User: The target is the chaperone NapD from Comamonadaceae: MADELHIASLVVHVLPQALDPVGQALTTMGPVQVHGTHPDGKLVVTLEGPSADFILDQVAHIRLIDGVLNVSLVYQHAEPRQLLNEGVSHD

The starting nanobody, numbered sequentially along its chain, is: QLQLVESGGGLVQAGGSLRLSCTASGSVRVAGWFRQGPGKEREFVASISRSGGTTYYVDSVKGRFTISRDNAKNTLYLQMNSLKSEDTAVYYCAAVSLRGNELSLHWGKGTRVTVSS

Predicted structure:
């Protein structure tokens, strides 16, 4: 339902030479943000969406991108949308 | 082990159509198709979310290929229309399953598509 905002943080592990093309592919996906990269092939990524199932499907789509070796879900939280002006919970 | 079995490949004239199928032995989340042409690396073709509401396609097949799925049959489809010689490849089914909290990537053995001029 549209009454919640689900937020997930991921570490996307890639071949080092795939860092740039994977980073570009991620920026074309819906509410996906790349927050940082490491030269050895790690990208820190956040996703947001209306449900946990939506987040899992987005993670699964990322897993299919050429050059992606693994996707680690580091953090996930859900928050009522009427409380979003109070900020995102950091647990 | 989750198994993926492709079918529907074959020889077809340019401009023709084929429908590929992939049946999974169990439930999967995102599923898709990849292909490997002669002398080329395997490339992404299309993917579809578990619900079918989100799809992605490589630019070279947009408007010609349609991915779909029937979750009651654990089956994924790729309808390929307006085929070109450059579509000649082995087509692989791929799927992501959830086991506990882990997402696992699985591959089929492939089905050969040859498009003749």
């Amino acid at each position: 339902m549209a009454d919640e905002l689900h937020i997930a943080s991921l570490v996307v592990h890639v071949l080092p030479q795939a860092l740039d093309p994977v980073g570009q592919a991620l920026t074309t996906m819906g509410p996906v943000q790349v927050h940082g990269t490491h030269p050895d092939g790690k990208l820190v990524v956040t996703l947001e969406g209306p449900s946990a199932d939506f987040i899992l499907d987005q993670v699964a789509h990322i897993r299919l991108i050429d050059g992606v070796l693994n996707v680690s879900l580091v953090y996930q939280h859900a928050e009522p949308r009427q409380l979003l002006n109070e900020g995102v919970s950091h647990d | 082990q989750l198994q993926l079995v492709e079918s529907g490949g074959g020889l077809v004239q340019a401009g023709g159509s084929l429908r590929l199928s992939c049946t999974a032995s169990g439930s999967v989340r995102v599923a898709g198709w990849f292909r490997q042409g002669p002398g080329k690396e395997r490339e992404f073709v299309a993917s579809i979310s578990r619900s079918g509401g989100t799809t992605y396609y490589v630019d070279s097949v947009k408007g010609r290929f349609t991915i779909s799925r029937d979750n009651a049959k654990n089956t994924l489809y790729l309808q390929m229309n307006s085929l070109k010689s450059e579509d000649t490849a082995v087509y692989y089914c791929a799927a992501v399953s959830l086991r506990g909290n882990e997402l696992s990537l699985h591959w089929g053995k492939g089905t050969r598509v040859t498009v003749s001029s």

Model: All structures and binding outcomes here are computed predictions, not measurements.

User: What's the effect of the binder mutation L98I on binding?

Model: Neutral, by prediction. L98 only grazes target L56, while the equally hydrophobic isoleucine rests against it, and binder L103 gains contact with target R63. Neither brings a clear advantage, so the starting design remains the parent, the design to beat.

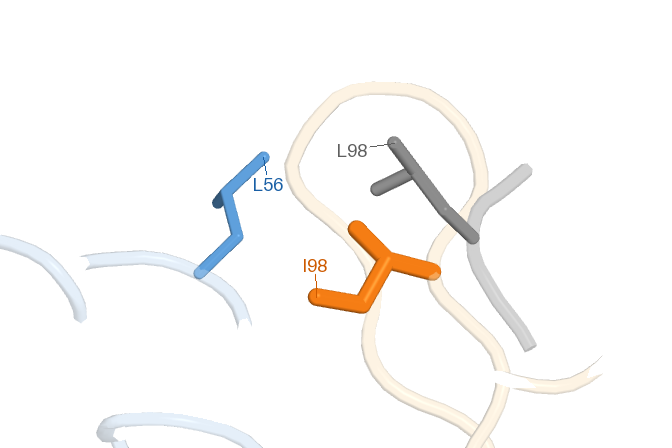
L98I beside target L56, with the old side chain gray, the new one orange and target residues blue. Each close-up shows one of several predicted models, with close polar atoms joined by dashes; only those that persist from model to model count as bonds in the text.

User: What happens to affinity when L103I is introduced?

Model: Predicted affinity holds steady. Leucine lies against target V59; isoleucine also reaches target R63 and V71, and binder V96 picks up R63 too. More contacts need not mean better binding, and the parent stays.

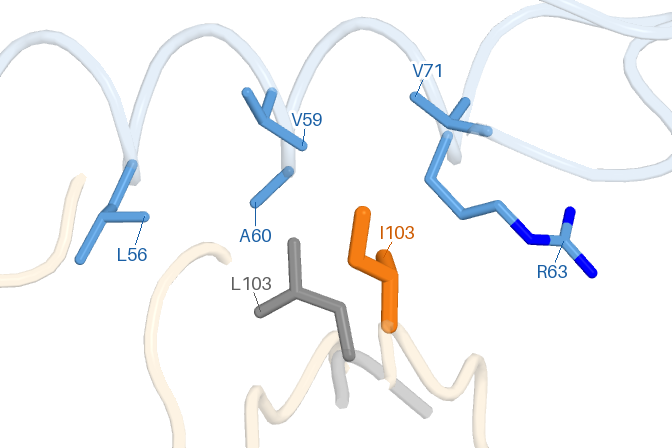
L103I with target L56, V59, A60, R63 and V71.

User: Is the variant with L98R and L105Q a stronger binder?

Model: No, it's predicted to be weaker, and both mutations are dropped. In the parent, L98 brushes target L56, and L105 brushes target R63 and L64. The variant cannot be placed reliably on the target. Polar side chains may suit this largely hydrophobic patch poorly, but neither mutation can be blamed alone.

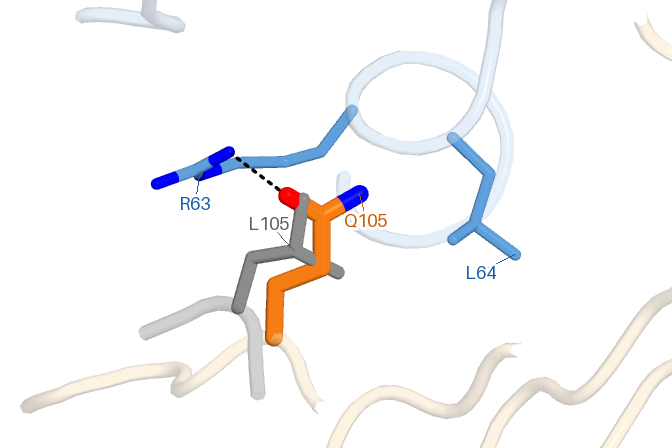
L105Q with target R63 and L64.

User: True or false: the R50S variant would outperform the parent.

Model: False, the two are expected to tie. R50 sits at the fringe of target D53 and D57, whereas serine hydrogen-bonds to D57, including through the backbone. Those bonds may just offset losing a positive charge near two acidic residues. The parent keeps R50.

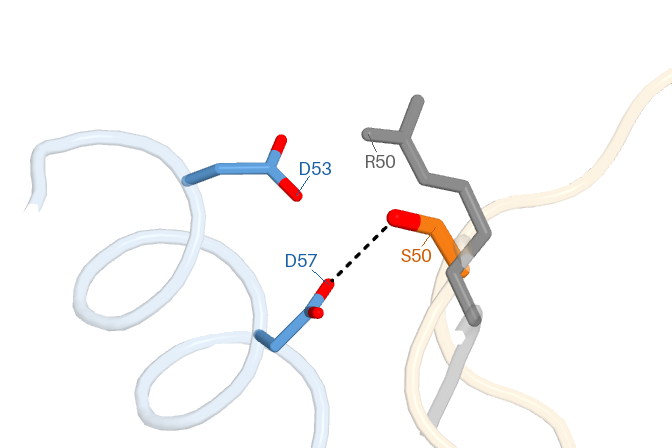
R50S with target D53 and D57.

User: Is T54E harmful or helpful to the complex?

Model: Neither; it's modelled as roughly neutral. Threonine skims target Q58 and H61, and glutamate leans on target F54 instead, with no salt bridge for its new charge. The mutation is not kept.

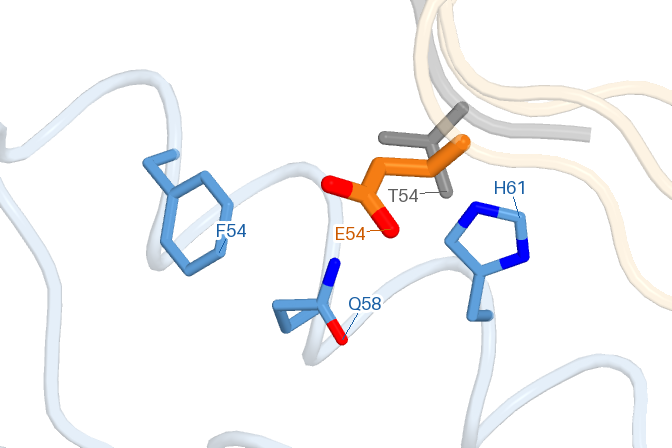
T54E with target F54, Q58 and H61.

User: Is binding better after R29K, or not?

Model: It's predicted to be worse, so R29 stays. That arginine forms salt bridges with target D53 and D57, hydrogen-bonds to the D53 backbone and lies against target L56. With lysine, no dependable binding arrangement emerges. Charge alone seems insufficient: arginine's broad guanidinium group can probably span both aspartates in a way lysine's single amine cannot.

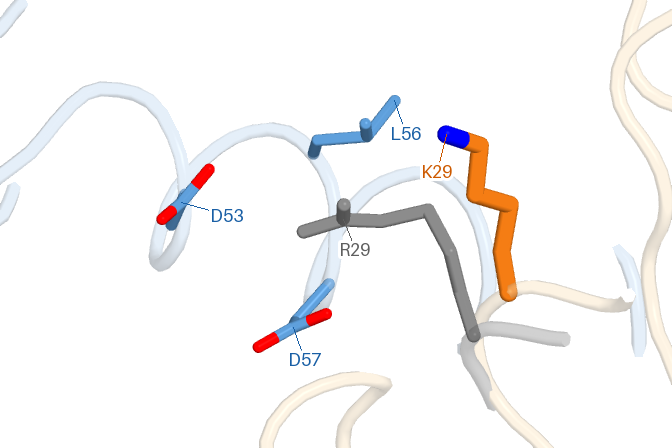
R29K with target D53, L56 and D57.

User: What's the effect of G52R and L103V together?

Model: Positive, in the prediction, and this becomes the parent. G52 has no stable contact, while arginine reaches target F54. Valine at 103 keeps target V59 and adds R63 and V71. Binder S49 now meets target H61, and binder R29 settles against target D57 and A60 while losing its bond to the D53 backbone. This round alone cannot divide the credit.

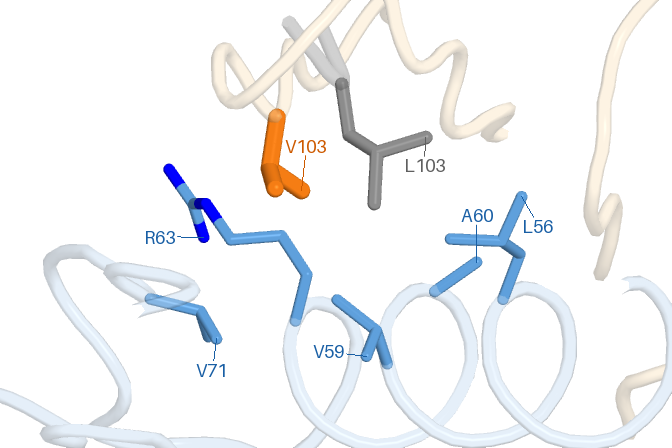
L103V with target L56, V59, A60, R63 and V71.

User: What happens to affinity with N101F?

Model: Computed affinity stays level. Asparagine hardly reaches target V71 and L73; phenylalanine lies against target L73 and V74, but binder Y56 loses target M29. The gain and loss may cancel, and the parent is unchanged.

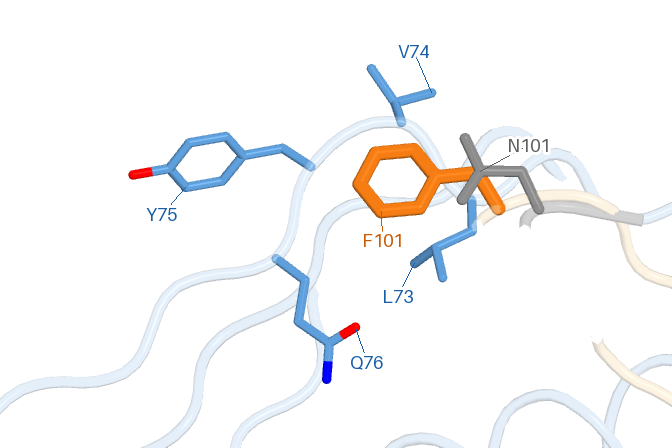
N101F with target L73, V74, Y75 and Q76.

User: Does L98I make a stronger binder on this parent?

Model: Yes, it's predicted to be stronger, and it is carried forward. Here leucine contacts target L56, V59 and A60, while isoleucine keeps only L56 and V59, so the contacts don't explain the gain. Since the same mutation is neutral in the starting design, its value appears to depend on its surroundings, perhaps on binder V103, which shares target V59.

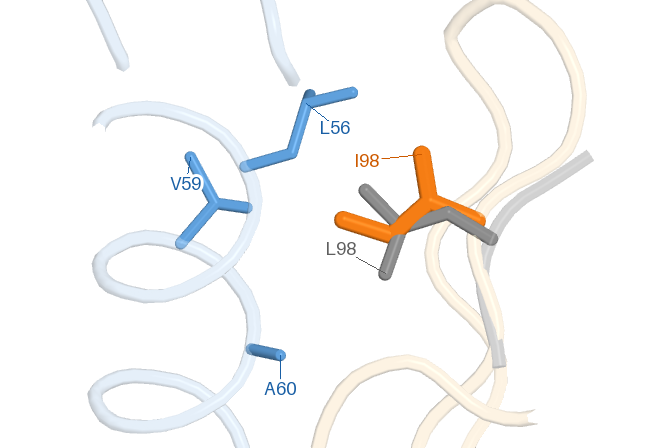
L98I with target L56, V59 and A60.

User: True or false: a variant with S51N and R52M would outperform the parent.

Model: False, the prediction is a tie, and neither is kept. Asparagine at binder position 51 stays against target D53 but loses serine's hydrogen bonds to target D57. Methionine covers target F54, as arginine does, and adds a backbone hydrogen bond to D57, which may compensate. Binder V103 also loses target V59.

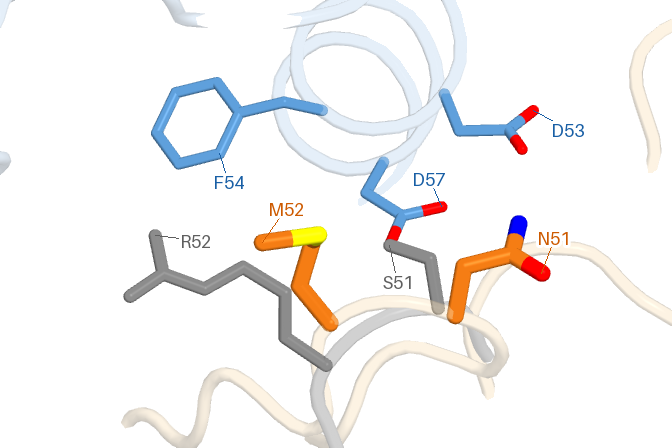
S51N and R52M with target D53, F54 and D57.

User: Is S97T harmful or helpful?

Model: Helpful to predicted binding, so T97 joins the parent. Neither serine nor threonine makes lasting contact with the target, so the contacts offer no explanation. The branched threonine might steady the loop between binder V96 and I98, but that is conjecture.

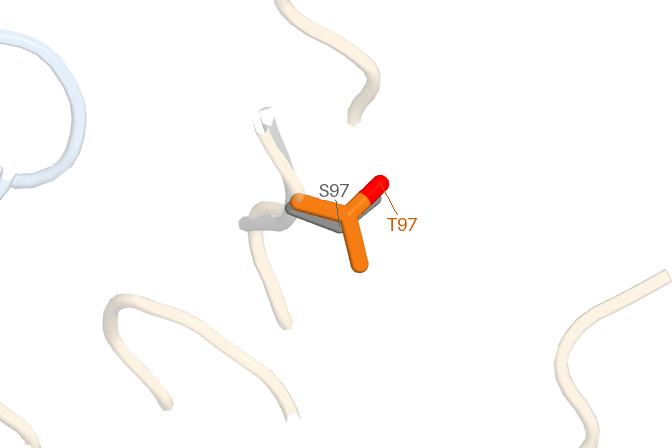
S97T, with no target residue near enough to draw.

User: Is binding better after R52G, or not?

Model: No, it's computed to be worse, and R52 stays. Glycine gives up the contact with target F54. Binder R29 packs less against target D57 and A60, and binder S49 loses its hydrogen bond to D57. New contacts, from binder R29 and R50 to target D53 and from binder V30 to target L64, don't make up for it. Together with the methionine variant's tie, this suggests that a side chain long enough to reach F54 matters.

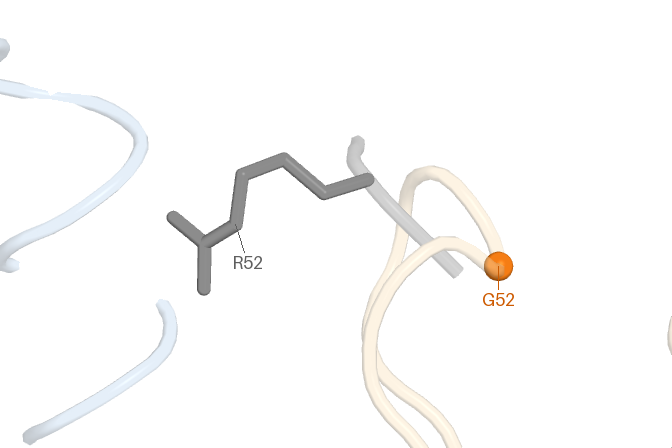
R52G, with the old binder laid onto the new pose and no target residue near enough to draw.

User: How does V28Y affect binding?

Model: Positively, according to the prediction, making this the parent. Neither valine nor tyrosine holds a contact with the target, so the effect is probably indirect. Binder R52 gains a salt bridge with target D57 and a hydrogen bond to target S51, and binder F44 meets target L64. Meanwhile the binder's own S49 and S51 each lose a hydrogen bond to D57.

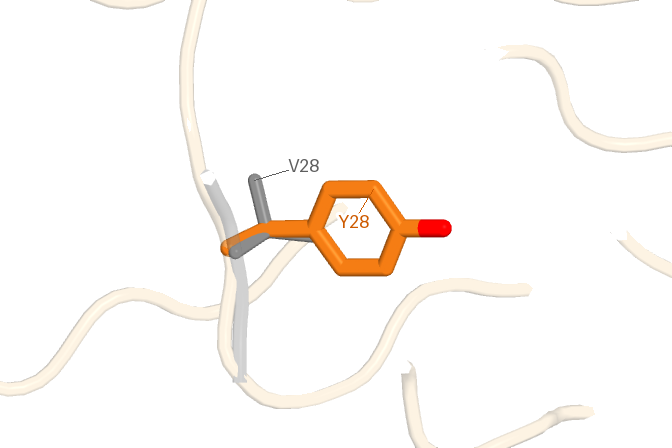
V28Y, with no target residue close enough to show.

User: What happens to affinity when V30L is introduced?

Model: Predicted affinity falls, so V30 stays. Valine sits against target A60 and H61, and leucine extends to L64 as well. Binder S51 regains its bond to target D57, but binder F44 loses target L64 and its backbone hydrogen bond to target D66, and binder S47 loses its bond to target H61. The larger side chain may crowd its neighbours off the target.

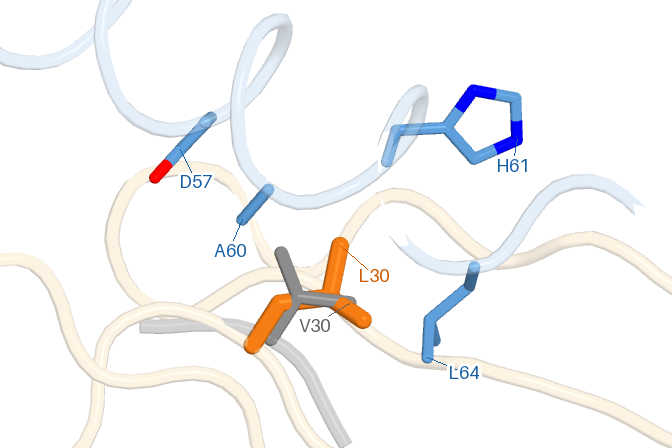
V30L with target D57, A60, H61 and L64.

User: Is the variant with S49G and I98V a stronger binder?

Model: No, it's expected to be weaker, and the parent stands. S49 rests on target D57, whereas glycine merely grazes target H61. I98 fits against target L56 and V59, whereas the shorter valine only skims those, A60 and L73. Binder R52 also loses its links to target S51 and D57. Trimming these side chains probably loosens the fit, though their separate effects are unknown.

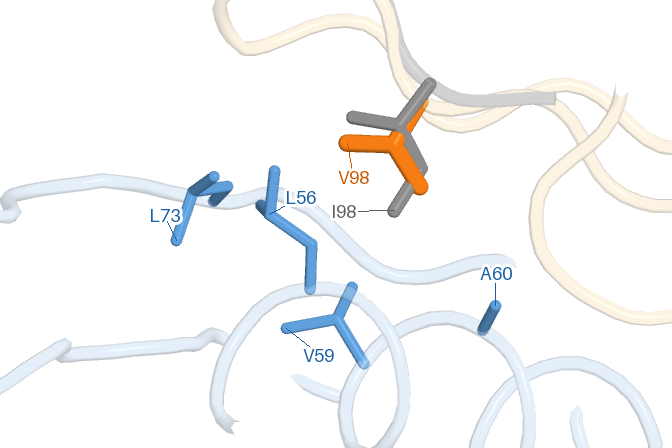
I98V with target L56, V59, A60 and L73.

User: True or false: the R29L variant would outperform the parent.

Model: False, it's predicted to underperform and is dropped. Leucine keeps the contact with target L56 but loses arginine's salt bridges to target D53 and D57 and its packing against D57 and A60. With lysine also falling short, this position seems to need both arginine's charge and its shape.

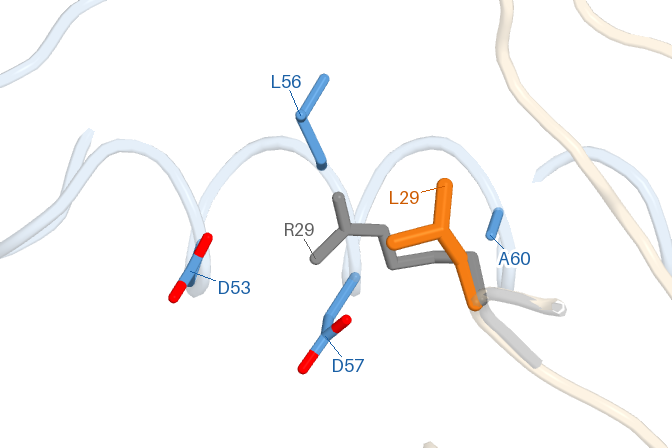
R29L with target D53, L56, D57 and A60.

User: Which design is best overall, and what does this target want from a binder?

Model: The best carries V28Y, G52R, S97T, L98I and L103V: QLQLVESGGGLVQAGGSLRLSCTASGSYRVAGWFRQGPGKEREFVASISRSRGTTYYVDSVKGRFTISRDNAKNTLYLQMNSLKSEDTAVYYCAAVTIRGNEVSLHWGKGTRVTVSS

It is predicted to bind far better than the start, with a confidently modelled interface.

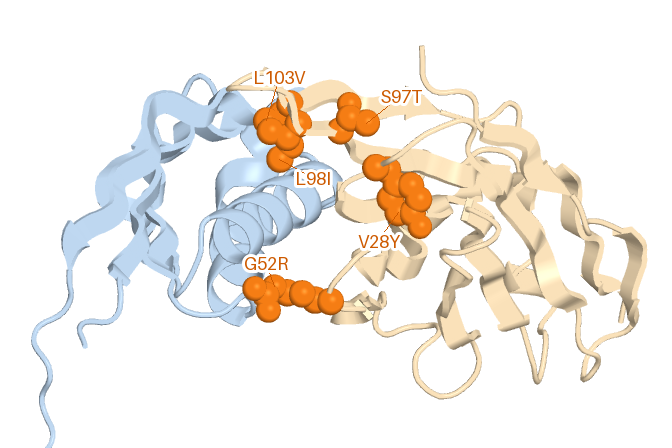
The whole final complex, with the target pale blue, the binder pale orange and side chains that differ from the start as orange spheres.

The predictions favor arginine at binder position 29, bridging D53 and D57 on the target's helix, and a long side chain at 52 that reaches target F54. Arginine there can also pair with D57.

They also favor closely fitted hydrophobic side chains along that helix: binder V30 against target A60 and H61, binder I98 against target L56 and V59, and binder V96 against target A60, R63 and L64. The binder's F34 and F44 cover L64, its V103 and L105 meet R63, and its S47 and Y56 hold H61 by a hydrogen bond and by packing, respectively. Binder Y28 and T97 are favored too, apparently indirectly.

In the binder, the predictions argue against lysine or leucine at 29, glycine at 52, the bulkier leucine at 30, making 98 and 105 polar together, and shrinking 49 and 98 together.